The target was a mycothiol acetyltransferase from Rhodobacterales, possibly a single domain of the protein. Its site comprised two helices, a glycine-rich loop, a nearby strand and the N-terminus.

Target sequence: MKNSVDPNAIVTRSAARSDVEQILSMVQALAHHHGDIPNVSTKSLERDIFGETPWIYALVAEVDGIAVGYAALCPMIKLEVGERGIDMHHLFVEAEFRGSGIGRRLINASIAKARELYCASMTVGTHPDNANAQAVYLACGFEQRHSLTPRFRIYL

The starting design was an 87-residue helical minibinder: SEEEKKRERRNSAFAAIFKTMMAFINGKVSKDVVLAKMKQIAKENAKDPEVQEATKKVQKAAKEAKGKEDLKAGFDEIADELADFIL

Here is the predicted structure of the unmutated complex.
């Protein structure tokens, strides 16, 4: 395994405007890993994290003042029961910083953020073929859910 | 590519180690089952020094633990490290 970072050197926090270029780089890296073509930009991140009508909450993990991982959280609502939820849409750690427990630190920070927002639950999805990630989320206290509710899409 | 296949095999071994430690933490298997699984994984991955190091960390934690709760804490620490590679 790679040399670990001192756990006391790892800080998790809400993203700041100064993180935008690092977050852009990491979102692009995650997209490339999945074989996607990214279209994210500093403008879209500024709009959606820091704008007048934010669309996500972003957390970063930093080492020595540099963001080396992030989590992106998307608010949800169960309107009929008045319950907030939140979905962890992205979780990423830079390859050279893996092995230091940063991923679980970001998961725990995301759970703490969800509690701060009075969410009753947090979700995360994985590709159905990614049994390894499923094991990590189960270990973190997530439960696998099975839903047969159909979903429909229209492009706008 | 051959490097991607090697990384995927390594990450699968890390996931197997992770799951085995969590099974112990959750009371599903004994320490002896964990150690037997580490020997199996090490044998199956004899040419991968990262997997060898990971199995040795688990074995060392089991040898040095001063009780079941100390062992759970040691396994949880190793699990946190491995999770970064399999998430």

Binder helix 1 faced the target's largely nonpolar A131–A139 helix, while binder helix 4 ran past the target's R98–G101 loop and R104. All structures and outcomes described here are computed predictions, untested by experiment. Each design was made from the current lead, initially the starting design, and compared with it.

## Design 1: F14N+E50L

F14N+E50L was predicted to impair binding severely. In the binder, F14 on helix 1 had made no consistent target contact, while E50 on helix 3 had hydrogen-bonded to the backbone of target M1. Leucine's side chain cannot form that bond, and asparagine may have disturbed the binder's own packing, but the complex could not be modelled reliably.

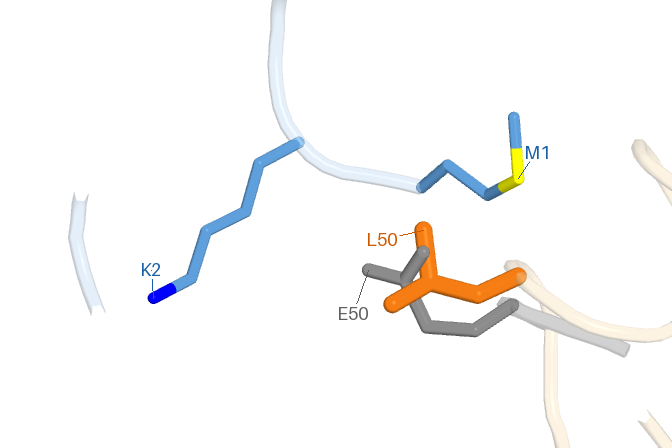
E50L is overlaid on the earlier pose near target M1 and K2, with the old side chain gray, the new one orange and target residues blue. Throughout, dashed lines are the polar contacts of just the one model drawn; the text counts only contacts that most of the models share.

## Design 2: F14H+F85M

With F14H+F85M, a much weaker binder was expected. Binder F85 on helix 4 had rested against target R98 and G99, whereas F14 had no regular partner. A flat ring may suit that loop better than flexible methionine, although no dependable structure emerged and either substitution could have been responsible.

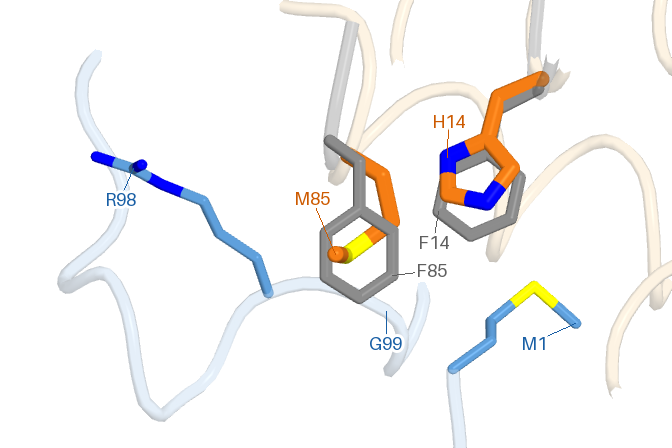
F85M and F14H are shown with target M1, R98 and G99.

## Design 3: A15Q+D76R

A15Q+D76R was expected to be a far weaker binder. Binder A15 had touched target N132, and binder D76 had formed a salt bridge with target R104. The variant's placement was uncertain, but arginine plausibly turned attraction into repulsion, and glutamine may have crowded the space alanine had occupied.

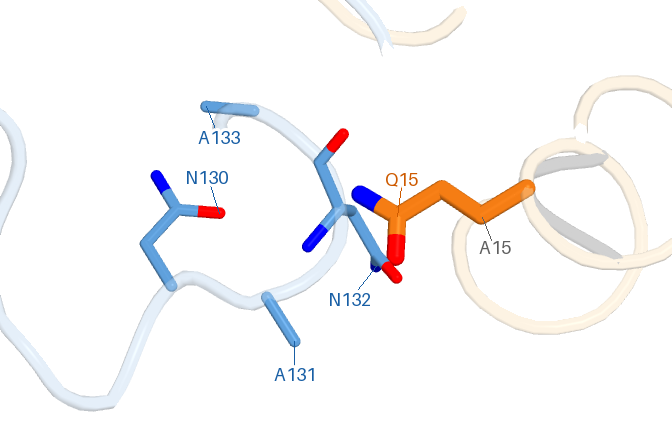
A15Q is overlaid on the earlier pose beside target N130, A131, N132 and A133.

## Design 4: A79Y+D84W

The pair A79Y+D84W was predicted to impair binding greatly. Binder A79 had only grazed target R104, but binder D84 had hydrogen-bonded to the target backbone from G99 through G103. Backbone amides at the start of a helix often cradle a carboxylate, a role tryptophan cannot fill. That loss or the added bulk may explain why no convincing complex was obtained.

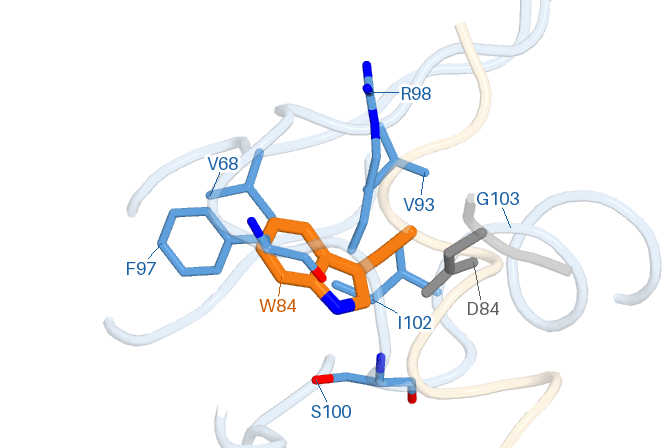
D84W is overlaid on the earlier pose among target V68, V93, F97, R98, S100, I102 and G103.

## Design 5: E81I+I86L

A much weaker binder was expected from E81I+I86L. On binder helix 4, E81 had lain against target M1 and G99, and I86 against target V136. One substitution removed a charge and the other moved a side-chain branch. Without a trustworthy model of the complex, the contacts did not explain the result.

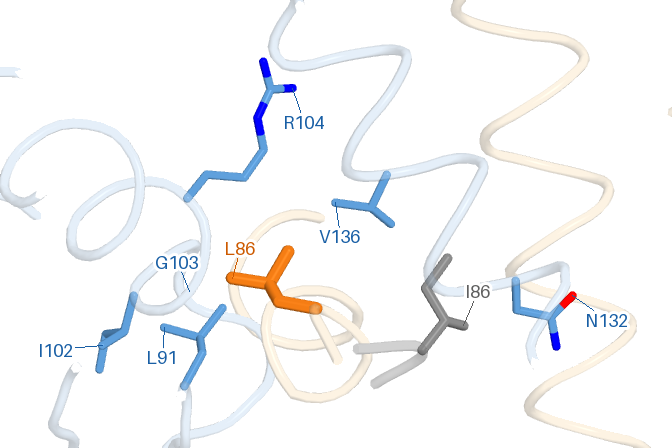
I86L is overlaid on the earlier pose with target L91, I102, G103, R104, N132 and V136.

## Design 6: M22I+E81Q

M22I+E81Q was predicted to impair binding sharply. Binder M22 had reached target A139, and binder E81 had met target M1 and G99. Shorter, branched isoleucine may have lacked methionine's reach, or the glutamate's charge may have mattered. The new contacts could not be assigned.

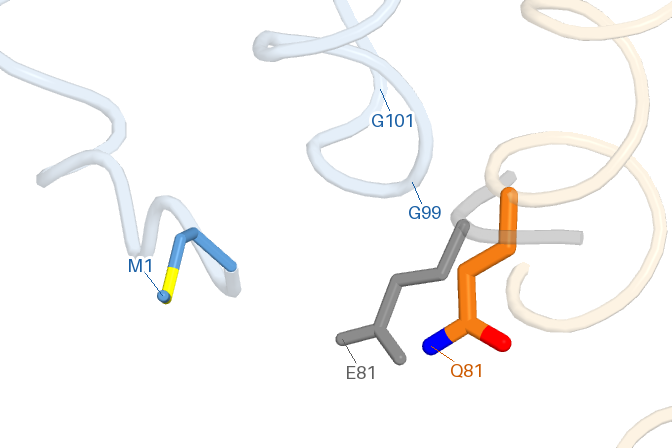
E81Q is shown with target M1, G99 and G101.

## Design 7: M22V+E53Y

The design carrying M22V+E53Y was expected to be a far weaker binder. Valine shortened the side chain that had touched target A139, while tyrosine replaced a helix 3 glutamate hydrogen-bonded to the backbone of target M1. Either contact may have suffered, though the bound arrangement remained unresolved.

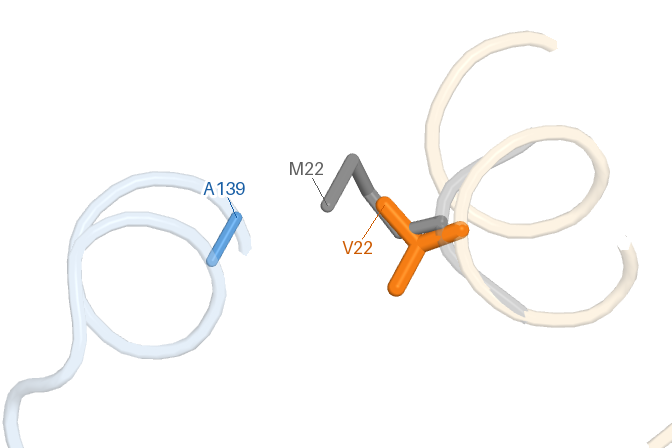
M22V is overlaid on the earlier pose next to target A139.

## Design 8: E50Q+L87F

E50Q+L87F was predicted to impair binding, so the starting design remained the current lead. Binder E50 had bonded to the backbone of target M1, and the binder's terminal L87 had nestled among target L91, G103, A133, V136 and Y137. Phenylalanine may have fitted that pocket poorly, but there was no reliable pose to confirm it.

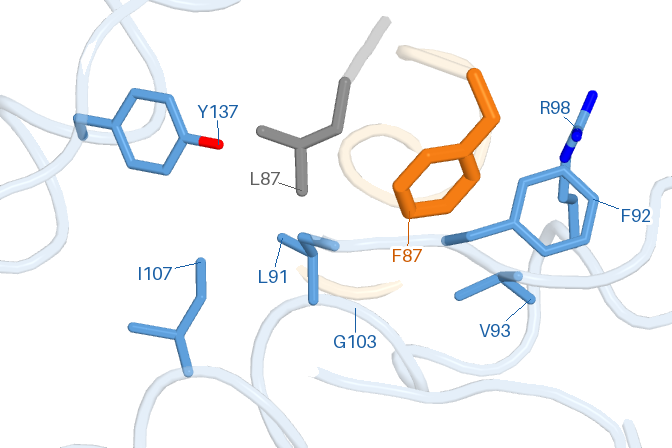
L87F is overlaid on the earlier pose among target L91, F92, V93, R98, G103, I107 and Y137.

## Design 9: A79S+D80N

A79S+D80N was predicted to improve binding and became the current lead. Binder A79 had brushed target R104, whereas S79 had no persistent contact. Binder N80 stayed against R104, replacing the aspartate's salt bridge with a hydrogen bond. Elsewhere, target N132 gained a hydrogen bond from binder K19 and a contact with binder I86.

A neutral amide is cheaper to remove from water than a carboxylate, which may have helped on this acidic stretch of helix 4. Neither substitution was tried alone, however.

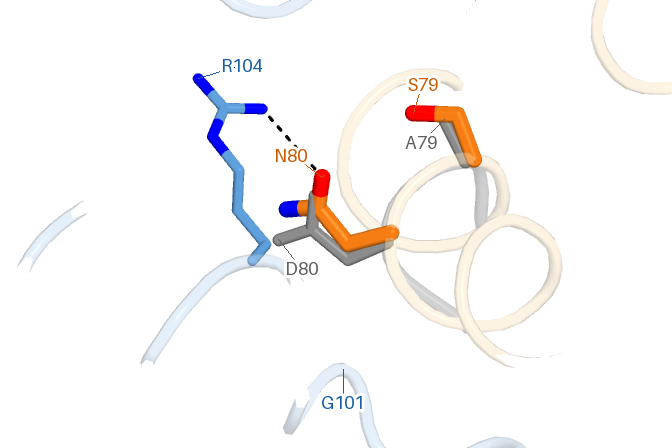
D80N and A79S are shown with target G101 and R104.

## Design 10: F18I+I86L

With F18I+I86L, a stronger binder was expected, and both substitutions were carried forward. Binder F18 had contacted target V136 and A139, whereas I18 met A135. Binder L86 kept the isoleucine's partners, target N132 and V136.

The pose also shifted. Binder F14 reached target M1, binder M22 reached target L138, and binder D84 formed a backbone-to-backbone hydrogen bond with target S100. Binder A15 and K19 lost their links to target N132, and binder K57 left target M1. The smaller residue at position 18 may have let the helices settle differently, though the gain belonged to the pair. I86L, also present in design 5, was evidently acceptable in this setting.

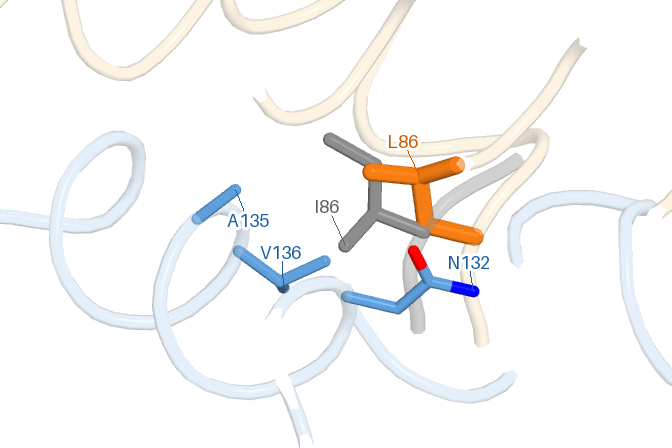
I86L is shown with target N132, A135 and V136, with the old binder overlaid on the new pose.

## Design 11: K19I

K19I was predicted to leave binding about the same and was not kept. Binder K19 had only skimmed target L138, while I19 sat against target A135. Binder A15 gained a contact with target A131, but binder N80 and L82 lost their packing against target R104 and M1, respectively. These changes may have cancelled out.

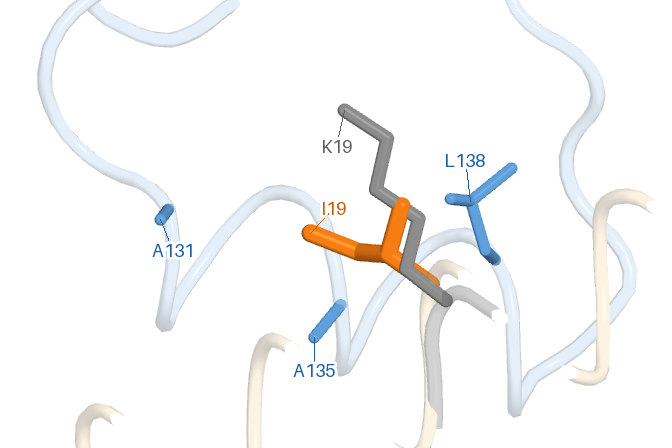
K19I is shown with target A131, A135 and L138.

## Design 12: D76Q

The single substitution D76Q was predicted to improve binding, making this design the current lead. Binder D76, originally paired with target R104, by now made only glancing contact with target A139. Q76 hydrogen-bonded to the backbone of that alanine. Glutamine is longer than aspartate and can donate a hydrogen bond, which probably suited an exposed carbonyl near the end of the target helix.

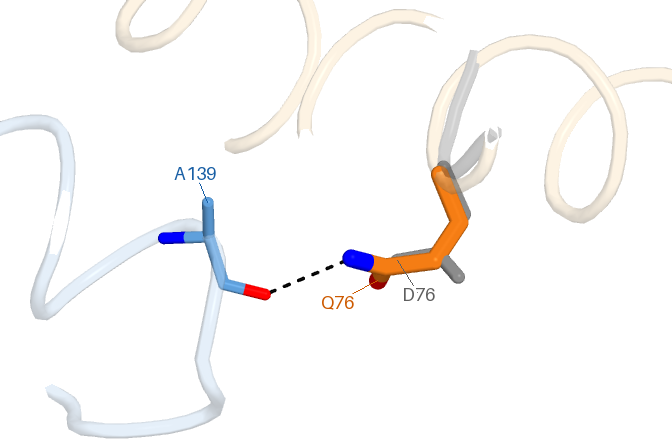
D76Q is shown with target A139.

## Design 13: K19I

Made alongside Q76, K19I was expected to give neither a stronger nor a weaker binder, and lysine was retained. In the current lead, binder K19 hydrogen-bonded to target Q134 and lay along Q134, A135 and L138. I19 kept only A135, while binder A15 gained target A131. Nonpolar contact may have compensated for the lost hydrogen bond.

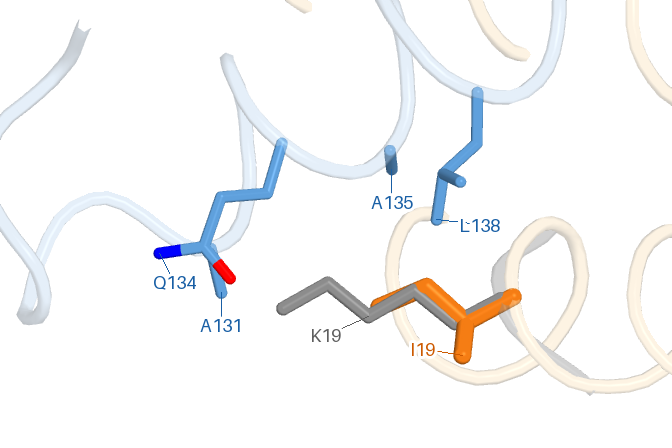
K19I is shown with target A131, Q134, A135 and L138.

## Design 14: K19H+F85L

K19H+F85L was expected to be a weaker binder and was set aside. Binder H19 retained target L138 but lost Q134 and A135. Binder F85 had covered target M1, K2 and N3, whereas L85 scarcely reached M1, N3 and G99. Binder F14 and L87 also lost target M1 and A133, respectively. Since position 19 had tolerated isoleucine, losing the aromatic ring seemed the likelier cause, although histidine could have contributed.

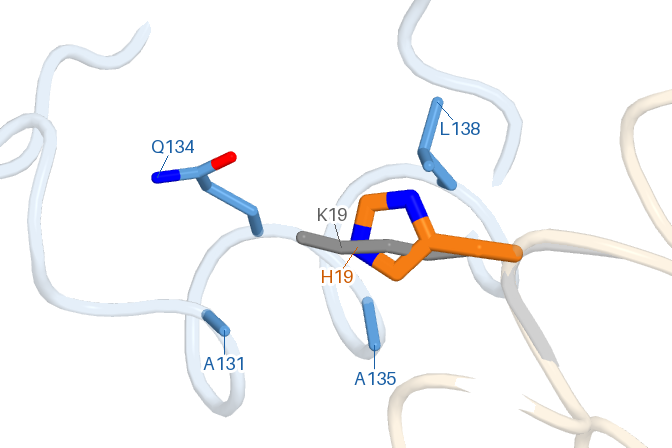
K19H is shown with target A131, Q134, A135 and L138.

## Design 15: I18W+F85Y

I18W+F85Y was predicted to impair binding severely, leaving the current lead unchanged. Binder I18 had fitted against target A135, and binder F85 against target M1, K2 and N3. Tryptophan may have forced the helices apart, or tyrosine's hydroxyl may have lacked a partner. The variant could not be placed well enough to tell.

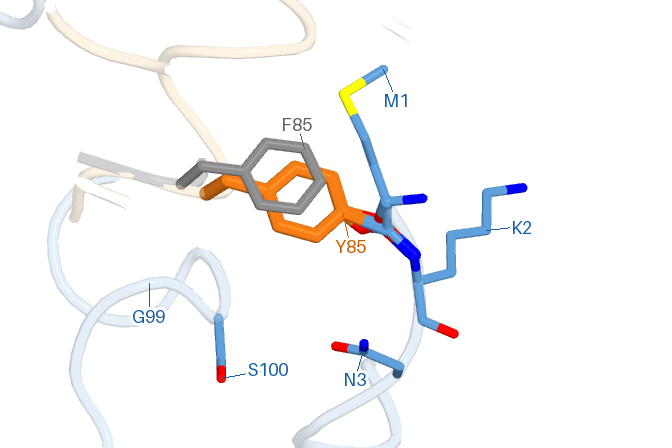
F85Y is shown with target M1, K2, N3, G99 and S100.

## What the target wants from a binder

Design 12, carrying F18I+D76Q+A79S+D80N+I86L, was the best overall. Its interface was modelled with confidence, and it was expected to be a far stronger binder than the starting design.

Final sequence: SEEEKKRERRNSAFAAIIKTMMAFINGKVSKDVVLAKMKQIAKENAKDPEVQEATKKVQKAAKEAKGKEDLKAGFQEISNELADFLL

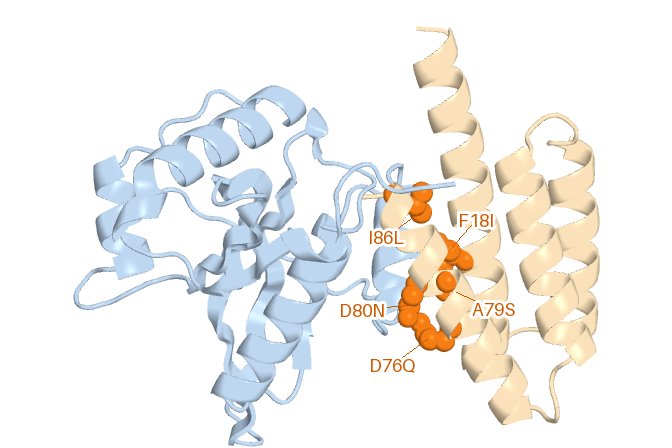
The final complex is shown with the target pale blue, the binder pale orange and side chains that differ from the start as orange spheres.

The predictions favored moderately sized nonpolar side chains along the target's A131–A139 helix, supplied by binder I18, M22, A83, L86 and L87, with phenylalanines at binder positions 14 and 85 against the target's N-terminus. Position 19 accepted lysine or isoleucine.

Polar contacts completed the favored interface: binder Q76 bonded to the backbone of target A139, neutral binder N80 lay against target R104, and binder D84 combined a salt bridge to R104 with backbone bonds to target S100 and G101.

The predictions disfavored designs with larger aromatics at binder positions 18, 84 or 87, branched residues at 22, or replacements for F14, E81 or F85. Those substitutions all came in pairs, so each individual caution remains tentative.